Mutations in a nanobody modelled against a PilZ domain-containing protein

An arginine on a strand of the target, a PilZ domain-containing protein from unclassified Acidobacteriota, stood out in a site otherwise made largely of acidic and nonpolar residues. A 123-residue nanobody directed at this site was mutated in rounds, each starting from the best design so far, called the parent. All structures and changes in binding were computed, and none was measured in the laboratory.

Target sequence: MHNSEGRFIRSGFHRASRYPFAASIELTDVQSDRLLSARTTNLGLFGCYVHTTGPFPAGTKVSLRITHGGTSVAALGKVAHCNQNSGMGIAFTSIEPLSKAILEKWLASLRTG

Starting nanobody: QVQLVESGGGLVQAGGSLRLSCAASGRIFSTYAMGWFRQAPGKERESVAAISAFGGRTHYADSVKGRFTISRDNSKNTVYLQMNSLKPEDTAVYYCAAGLGGARLRESYYDYWGQGTQVTVSS

Predicted structure:
Amino acid sequence: MHNSEGRFIRSGFHRASRYPFAASIELTDVQSDRLLSARTTNLGLFGCYVHTTGPFPAGTKVSLRITHGGTSVAALGKVAHCNQNSGMGIAFTSIEPLSKAILEKWLASLRTG
Amino acid sequence: QVQLVESGGGLVQAGGSLRLSCAASGRIFSTYAMGWFRQAPGKERESVAAISAFGGRTHYADSVKGRFTISRDNSKNTVYLQMNSLKPEDTAVYYCAAGLGGARLRESYYDYWGQGTQVTVSS
Repeated sequence: MHNSEGRFIRSGFHRASRYPFAASIELTDVQSDRLLSARTTNLGLFGCYVHTTGPFPAGTKVSLRITHGGTSVAALGKVAHCNQNSGMGIAFTSIEPLSKAILEKWLASLRTG
Repeated sequence: QVQLVESGGGLVQAGGSLRLSCAASGRIFSTYAMGWFRQAPGKERESVAAISAFGGRTHYADSVKGRFTISRDNSKNTVYLQMNSLKPEDTAVYYCAAGLGGARLRESYYDYWGQGTQVTVSS
């Protein structure tokens, strides 16, 4: 993992771990109210990747909800990077308190698989 | 955490109007989509209207389109439901709800709920 303050790399258990994870996600650009419905390709404690041919620009602030197996995780986030051919990386900026336990449970099951 | 309190309910004759208000406190109100839902006695709770965090997008159940208007004032942490041309079928307890992910007419998208306000429309 890499901090934007140059070459400094912070070792963080949560920031380094991303798992393949295909689930429905709905995102809203909080400034424009544009809605995007798509699917995730991976998930970690601090973010996810979203597959789409219409990604939001990097820096876009989003409100999102990921649904998997009858439960959901809701968060505020920001588009960290985007690629028109594959989608966009989302960094979570605030995870809803009720969603935090659900996210950790999803990730725990992915580690054992 | 978000706390939501509805007000403005009451008894009104068919054809009349009411305006419901929902005051929010707690986390930043302007980041949440807001919805109105209702539950009549003996029926399941149903969606009525939803509005995006900054108010640019609204949704309405078919049964209320053209009669009800959802709006919000983020400076007052308040969402409103203007109800016009009321019918006896609109009688219900009305609930305000808040959530992230986008404005939707589906209660599973809302994590915070008010206690409700009674609206009674007499014929």

Residues were numbered sequentially along each chain, not by an antibody scheme. In the starting model, the binder's CDR1 loop met target Leu76 and Glu96, CDR2 lay around target Asp33, and CDR3 covered the strands bearing target Glu26 and Arg65.

In round 1, with binder tyrosine 109 changed to methionine, the nanobody was predicted to hold the target about as firmly. This CDR3 residue stopped resting against target Glu26 but kept its packing and backbone hydrogen bond with target Arg65, suggesting that the ring was dispensable. Tyr109 was retained.

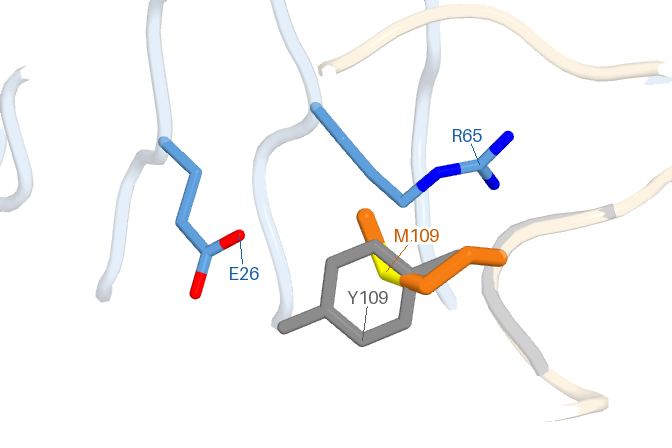
Binder tyrosine 109 (gray) to methionine (orange), with target Glu26 and Arg65 (blue). Only one of the repeated predictions is pictured each time, with dashes for its possible hydrogen bonds; a bond that most other predictions lack is treated as absent in the text.

In round 2, mutating binder arginine 104 to lysine left predicted affinity essentially unaltered. The CDR3 lysine lost a hydrogen bond to target Ser37 but preserved the salt bridge to target Glu26, so a positive charge appeared sufficient in this pose. The parent was kept.

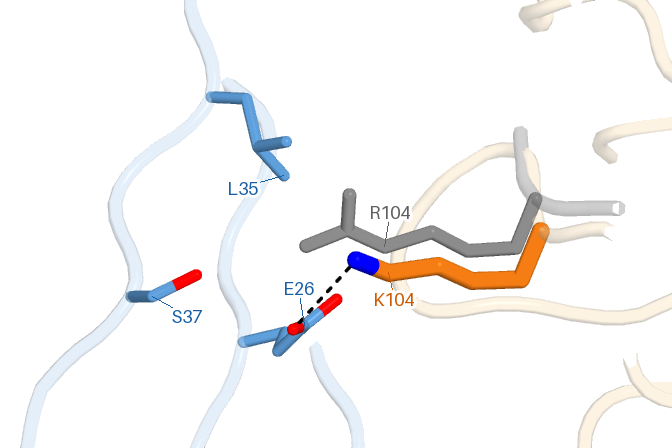
Binder arginine 104 to lysine, with target Glu26, Leu35 and Ser37.

For round 3, binder glycine 99 to glutamate, the computed verdict was strongly unfavorable. The CDR3 glycine had only grazed target Arg65, and glutamate formed a salt bridge with it. However, binder Leu100 and Gly101 lost their backbone hydrogen bonds to target Arg65, Thr28 and Ser63, which probably outweighed the new charge pair.

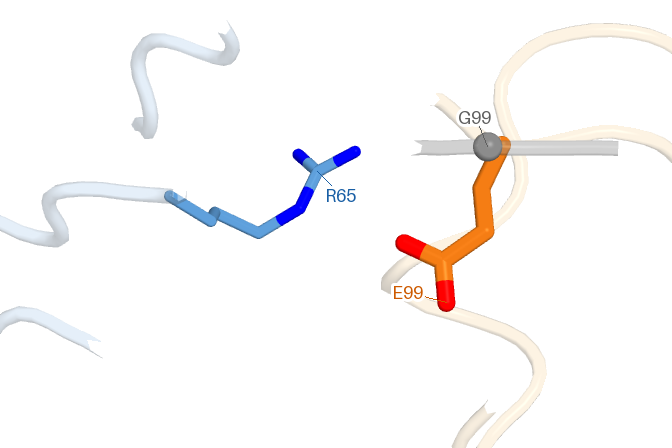
Binder glycine 99 to glutamate, with target Arg65.

When round 4 changed binder glycine 99 to aspartate, predicted binding fell sharply. No reliable pose emerged to show what became of the light contact with target Arg65. Both acidic replacements suggested that the loop needed glycine's small size or backbone freedom, and Gly99 stayed.

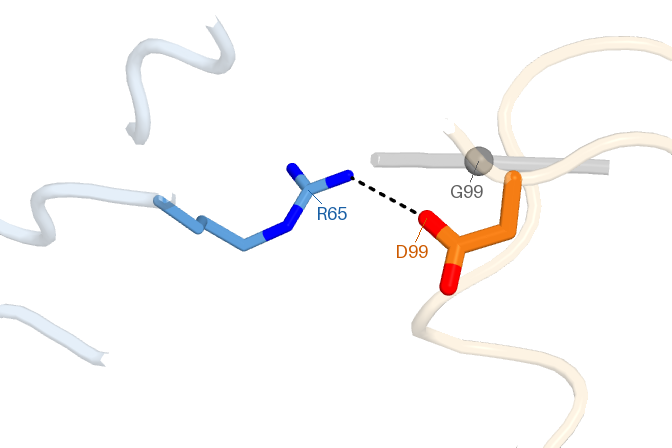
Binder glycine 99 to aspartate, with target Arg65.

Relative to the parent, binder arginine 57 to tyrosine in round 5 kept expected affinity near baseline. This CDR2 position traded packing against target Leu35 for packing against target Asp33, apparently an even exchange, and the mutation was not adopted.

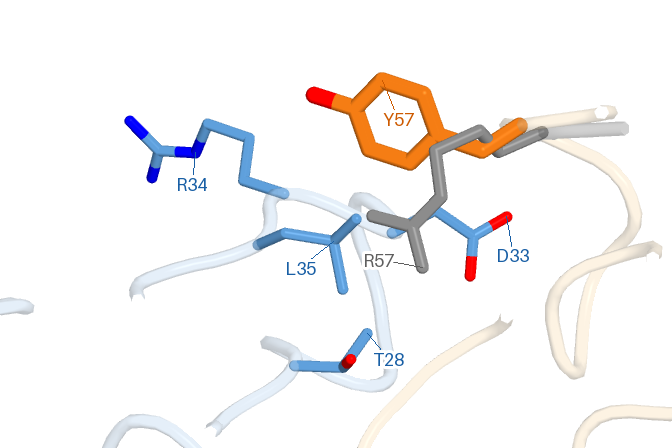
Binder arginine 57 to tyrosine, with target Thr28, Asp33, Arg34 and Leu35.

With binder alanine 103 changed to glycine in round 6, the modelled nanobody held the target more firmly. Neither residue made a lasting target contact from this CDR3 position, but the pose shifted. Binder Arg106 gained a salt bridge to target Glu26, and binder Tyr112 settled against target Leu98. Hydrogen bonds were lost from binder Ser52 and Gly56 to target Asp33, and from binder Leu100 to target Arg65. Glycine's flexibility may have permitted the rearrangement. This design became the parent.

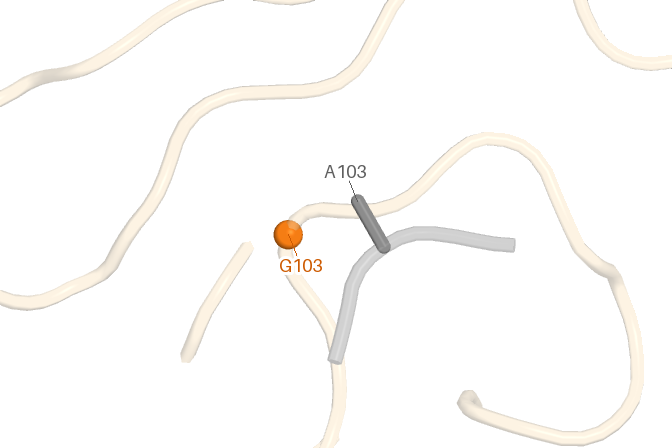
Binder alanine 103 to glycine, with no target residue near enough to be drawn.

In round 7, mutating binder tyrosine 32 to aspartate greatly reduced predicted affinity. The CDR1 tyrosine had lain against target Glu96 and hydrogen-bonded to it, whereas the mutant could not be placed with confidence. Loss of the ring and repulsion between the two acids were both plausible causes.

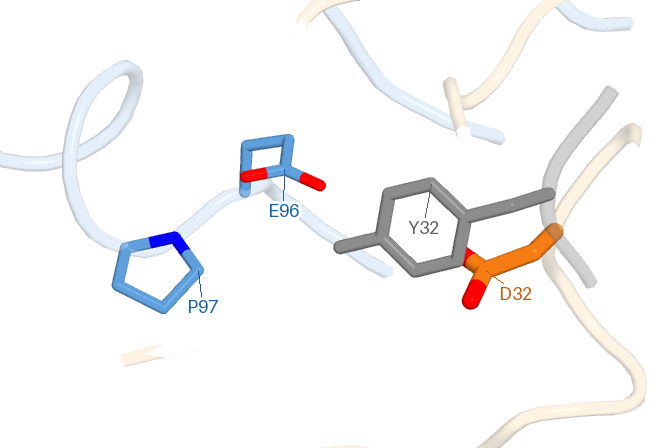
Binder tyrosine 32 to aspartate, with target Glu96 and Pro97.

The prediction for round 8, binder arginine 106 to threonine, was unfavorable. The CDR3 arginine's salt bridge to target Glu26 disappeared, and the short, neutral threonine found no stable contact in its place.

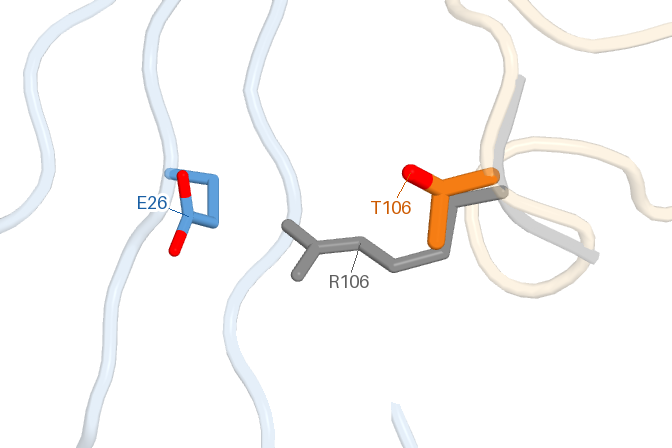
Binder arginine 106 to threonine, with target Glu26.

When round 9 changed binder leucine 100 to valine, computed binding went down. Valine in this CDR3 position still touched target Ala74, Ala75, Leu76 and Glu96, and even recovered the backbone hydrogen bond to target Arg65. The contacts did not explain the decline, although the smaller side chain may have filled the patch less well.

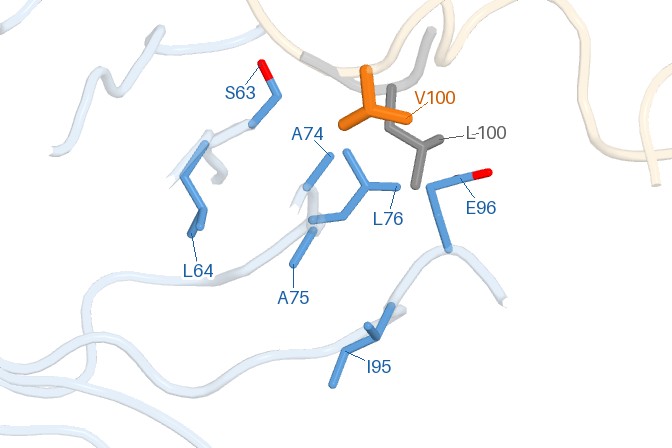
Binder leucine 100 to valine, with target Ala74, Ala75, Leu76 and Glu96 among the residues drawn.

Against the Gly103 parent, binder arginine 104 to lysine in round 10 lowered predicted affinity. In this pose the arginine made a salt bridge to target Asp33 and a hydrogen bond to that residue's backbone, while lysine merely leaned on target Leu35. The same mutation had been neutral in round 2, so its cost probably reflected the arginine's new role, for which a branched group with several hydrogen-bond donors was better suited.

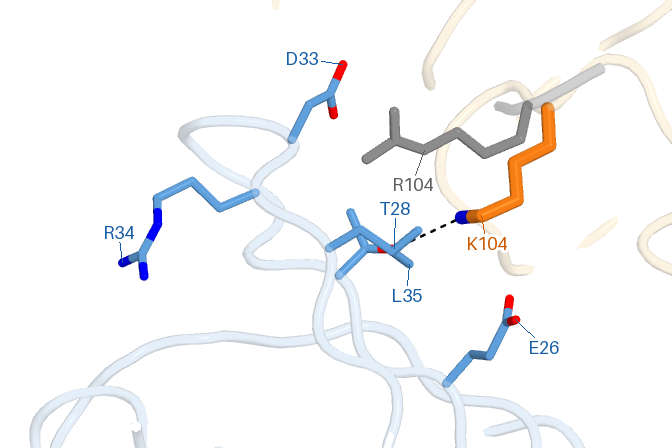
Binder arginine 104 to lysine, with target Glu26, Asp33 and Leu35 among the residues drawn.

With binder arginine 106 changed to valine in round 11, the nanobody was expected to hold the target less firmly. The salt bridge to target Glu26 was lost, and valine made no persistent contact. The pose moved and gave binder Ser52 and Arg57 hydrogen bonds to target Asp33, but these apparently did not compensate.

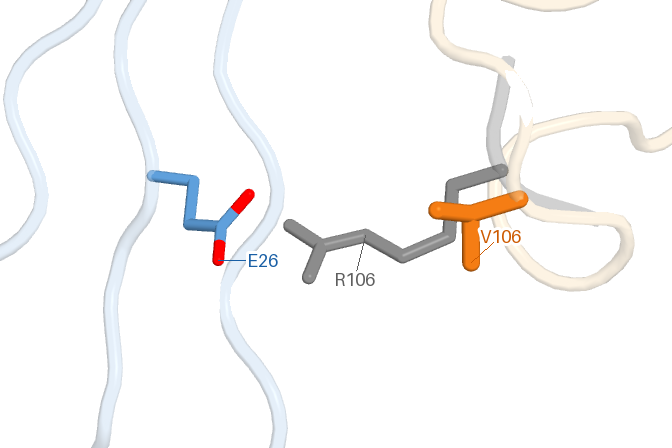
Binder arginine 106 to valine, with target Glu26.

In round 12, mutating binder glycine 101 to arginine cut predicted affinity severely. This CDR3 glycine had only brushed target Ser63, and the mutant yielded no trustworthy pose. There was probably too little room against the target's strands for a long side chain, particularly a positive one near target Arg65.

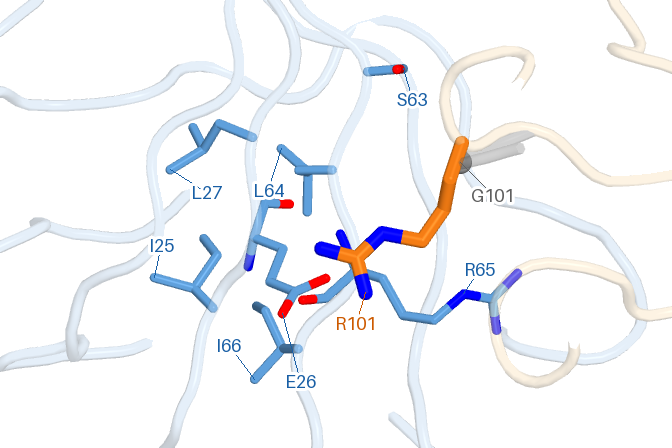
Binder glycine 101 to arginine, laid onto the parent's pose, with target Glu26, Ser63, Arg65 and their neighbors.

For round 13, binder aspartate 111 to alanine, the modelled result was highly unfavorable. The CDR3 aspartate had formed a salt bridge with target Arg65 while sitting near the like-charged target Glu96. Alanine kept no regular contact, and the links from binder Arg106 to target Glu26 and binder Tyr112 to target Leu98 also vanished. The bridge seemed to matter more than any relief from repulsion.

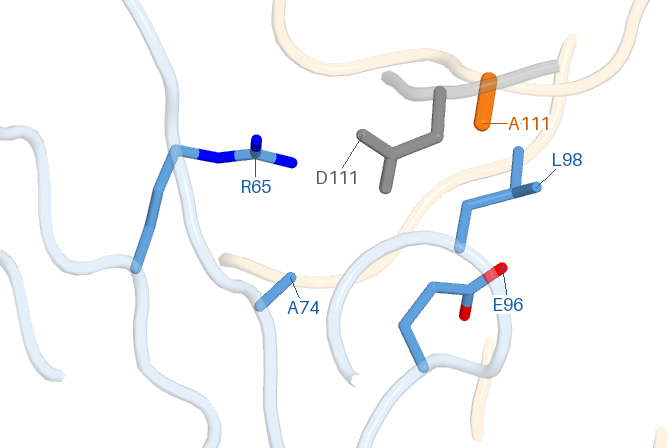
Binder aspartate 111 to alanine, with target Arg65, Ala74, Glu96 and Leu98.

When round 14 changed binder arginine 57 to lysine, predicted binding stayed roughly level. Both long, positive side chains rested against target Asp33, consistent with the tolerance seen in round 5. The Gly103 design remained the parent.

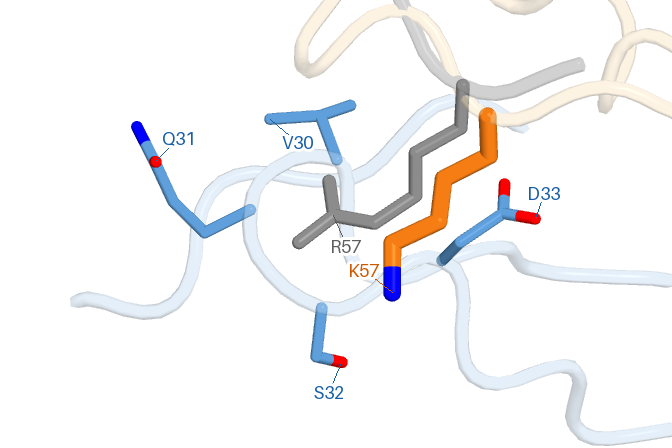
Binder arginine 57 to lysine, with target Val30, Gln31, Ser32 and Asp33.

Compared with the parent, binder tyrosine 32 to arginine in round 15 lowered expected affinity steeply. A positive charge might have paired with target Glu96, the tyrosine's partner, but no dependable pose was found. Since both charges had fared badly here, the site probably favored tyrosine's combination of ring packing and hydrogen bonding.

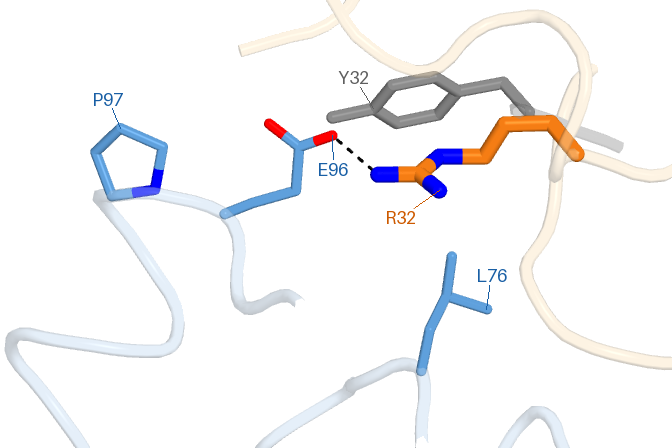
Binder tyrosine 32 to arginine, with target Leu76, Glu96 and Pro97.

With binder aspartate 111 changed to glutamine in round 16, the modelled nanobody held the target far less firmly. Glutamine only skimmed target Ala74 and Glu96, and target Arg65 lost both the salt bridge and its backbone hydrogen bond with binder Tyr109. Together with round 13, this pointed to a need for negative charge that polarity alone could not meet.

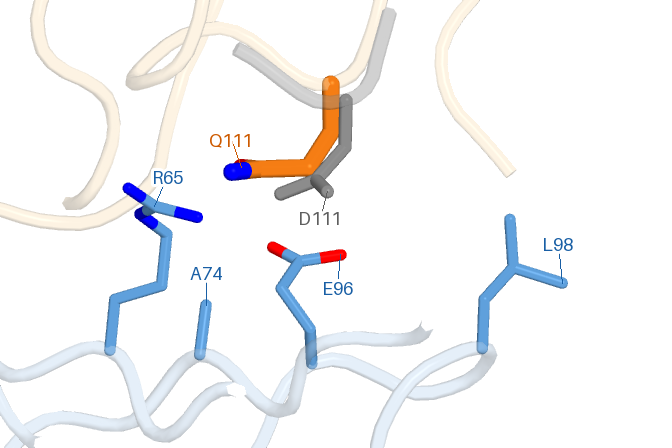
Binder aspartate 111 to glutamine, with target Arg65, Ala74, Glu96 and Leu98.

In round 17, mutating binder arginine 106 to asparagine reduced computed affinity. Like threonine and valine, asparagine gave up the salt bridge to target Glu26 without securing another contact. In this parent, the position appeared to need length and positive charge.

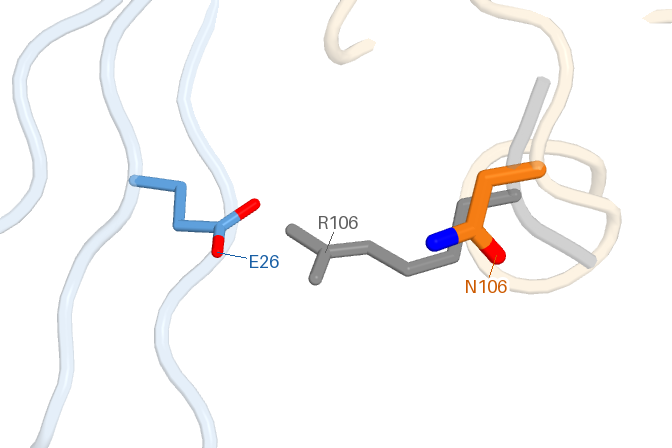
Binder arginine 106 to asparagine, with target Glu26.

The prediction for round 18, binder phenylalanine 54 to methionine, was favorable. The CDR2 phenylalanine had lain against target Val30 and Leu76, whereas methionine, in a shifted pose, packed against target Asp33 and made a backbone hydrogen bond to it. Binder Ser52 and the backbones of binder Gly55 and Gly56 also gained hydrogen bonds to that aspartate, although binder Arg57 stopped packing against it. Target Glu26 lost its salt bridge with binder Arg106 and a hydrogen bond with binder Tyr109. The more flexible methionine may have let CDR2 close around the aspartate, and the mutation was kept.

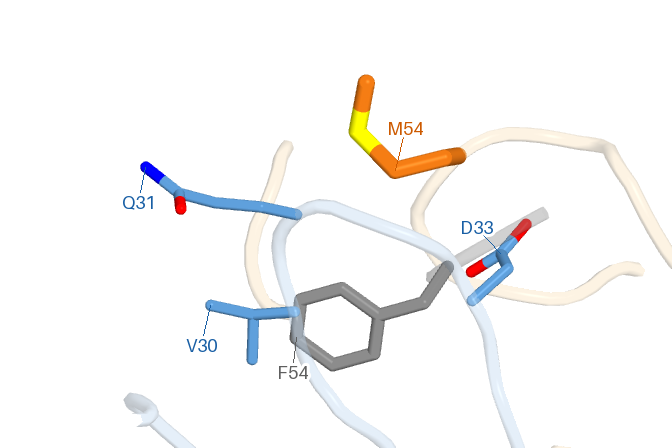
Binder phenylalanine 54 to methionine, with the old binder laid onto the new pose beside target Val30, Gln31 and Asp33.

The best design overall carried two mutations, alanine 103 to glycine and phenylalanine 54 to methionine. It was predicted to bind better than the starting nanobody, with moderate confidence in the modelled interface.

Final nanobody: QVQLVESGGGLVQAGGSLRLSCAASGRIFSTYAMGWFRQAPGKERESVAAISAMGGRTHYADSVKGRFTISRDNSKNTVYLQMNSLKPEDTAVYYCAAGLGGGRLRESYYDYWGQGTQVTVSS

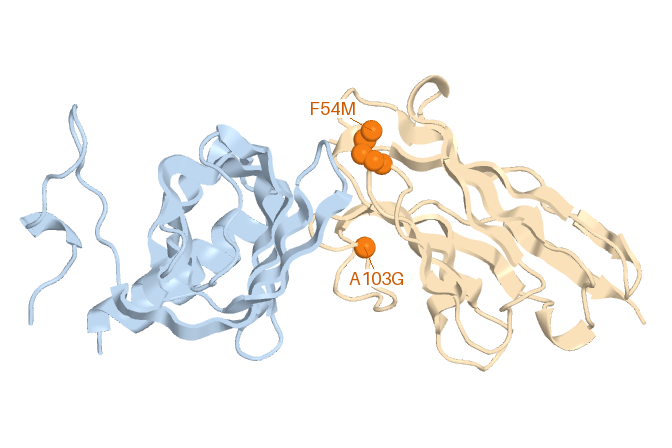
The whole final complex, with the target in pale blue, the binder in pale orange and the mutated binder positions 54 and 103 as orange spheres.

Taken together, the predictions favored a binder with an acid at position 111 to pair with target Arg65, a tyrosine at 32 against target Glu96, and leucine over valine at 100 on the nonpolar stretch from target Ala74 to Leu76. They also favored glycine at binder positions 99, 101 and 103, and methionine at 54 in a CDR2 loop that offered backbone hydrogen bonds to target Asp33. Arginines at binder positions 104 and 106 suited the target's acidic residues, but their roles depended on the pose, and in the final model only Arg104 bridged to target Glu26. Binder positions 57 and 109 tolerated the replacements tried. The changes to avoid, judging by the largest predicted losses, were placing charged side chains on binder Gly99 or Gly101, exchanging binder Tyr32 for either charge, and neutralizing binder Asp111.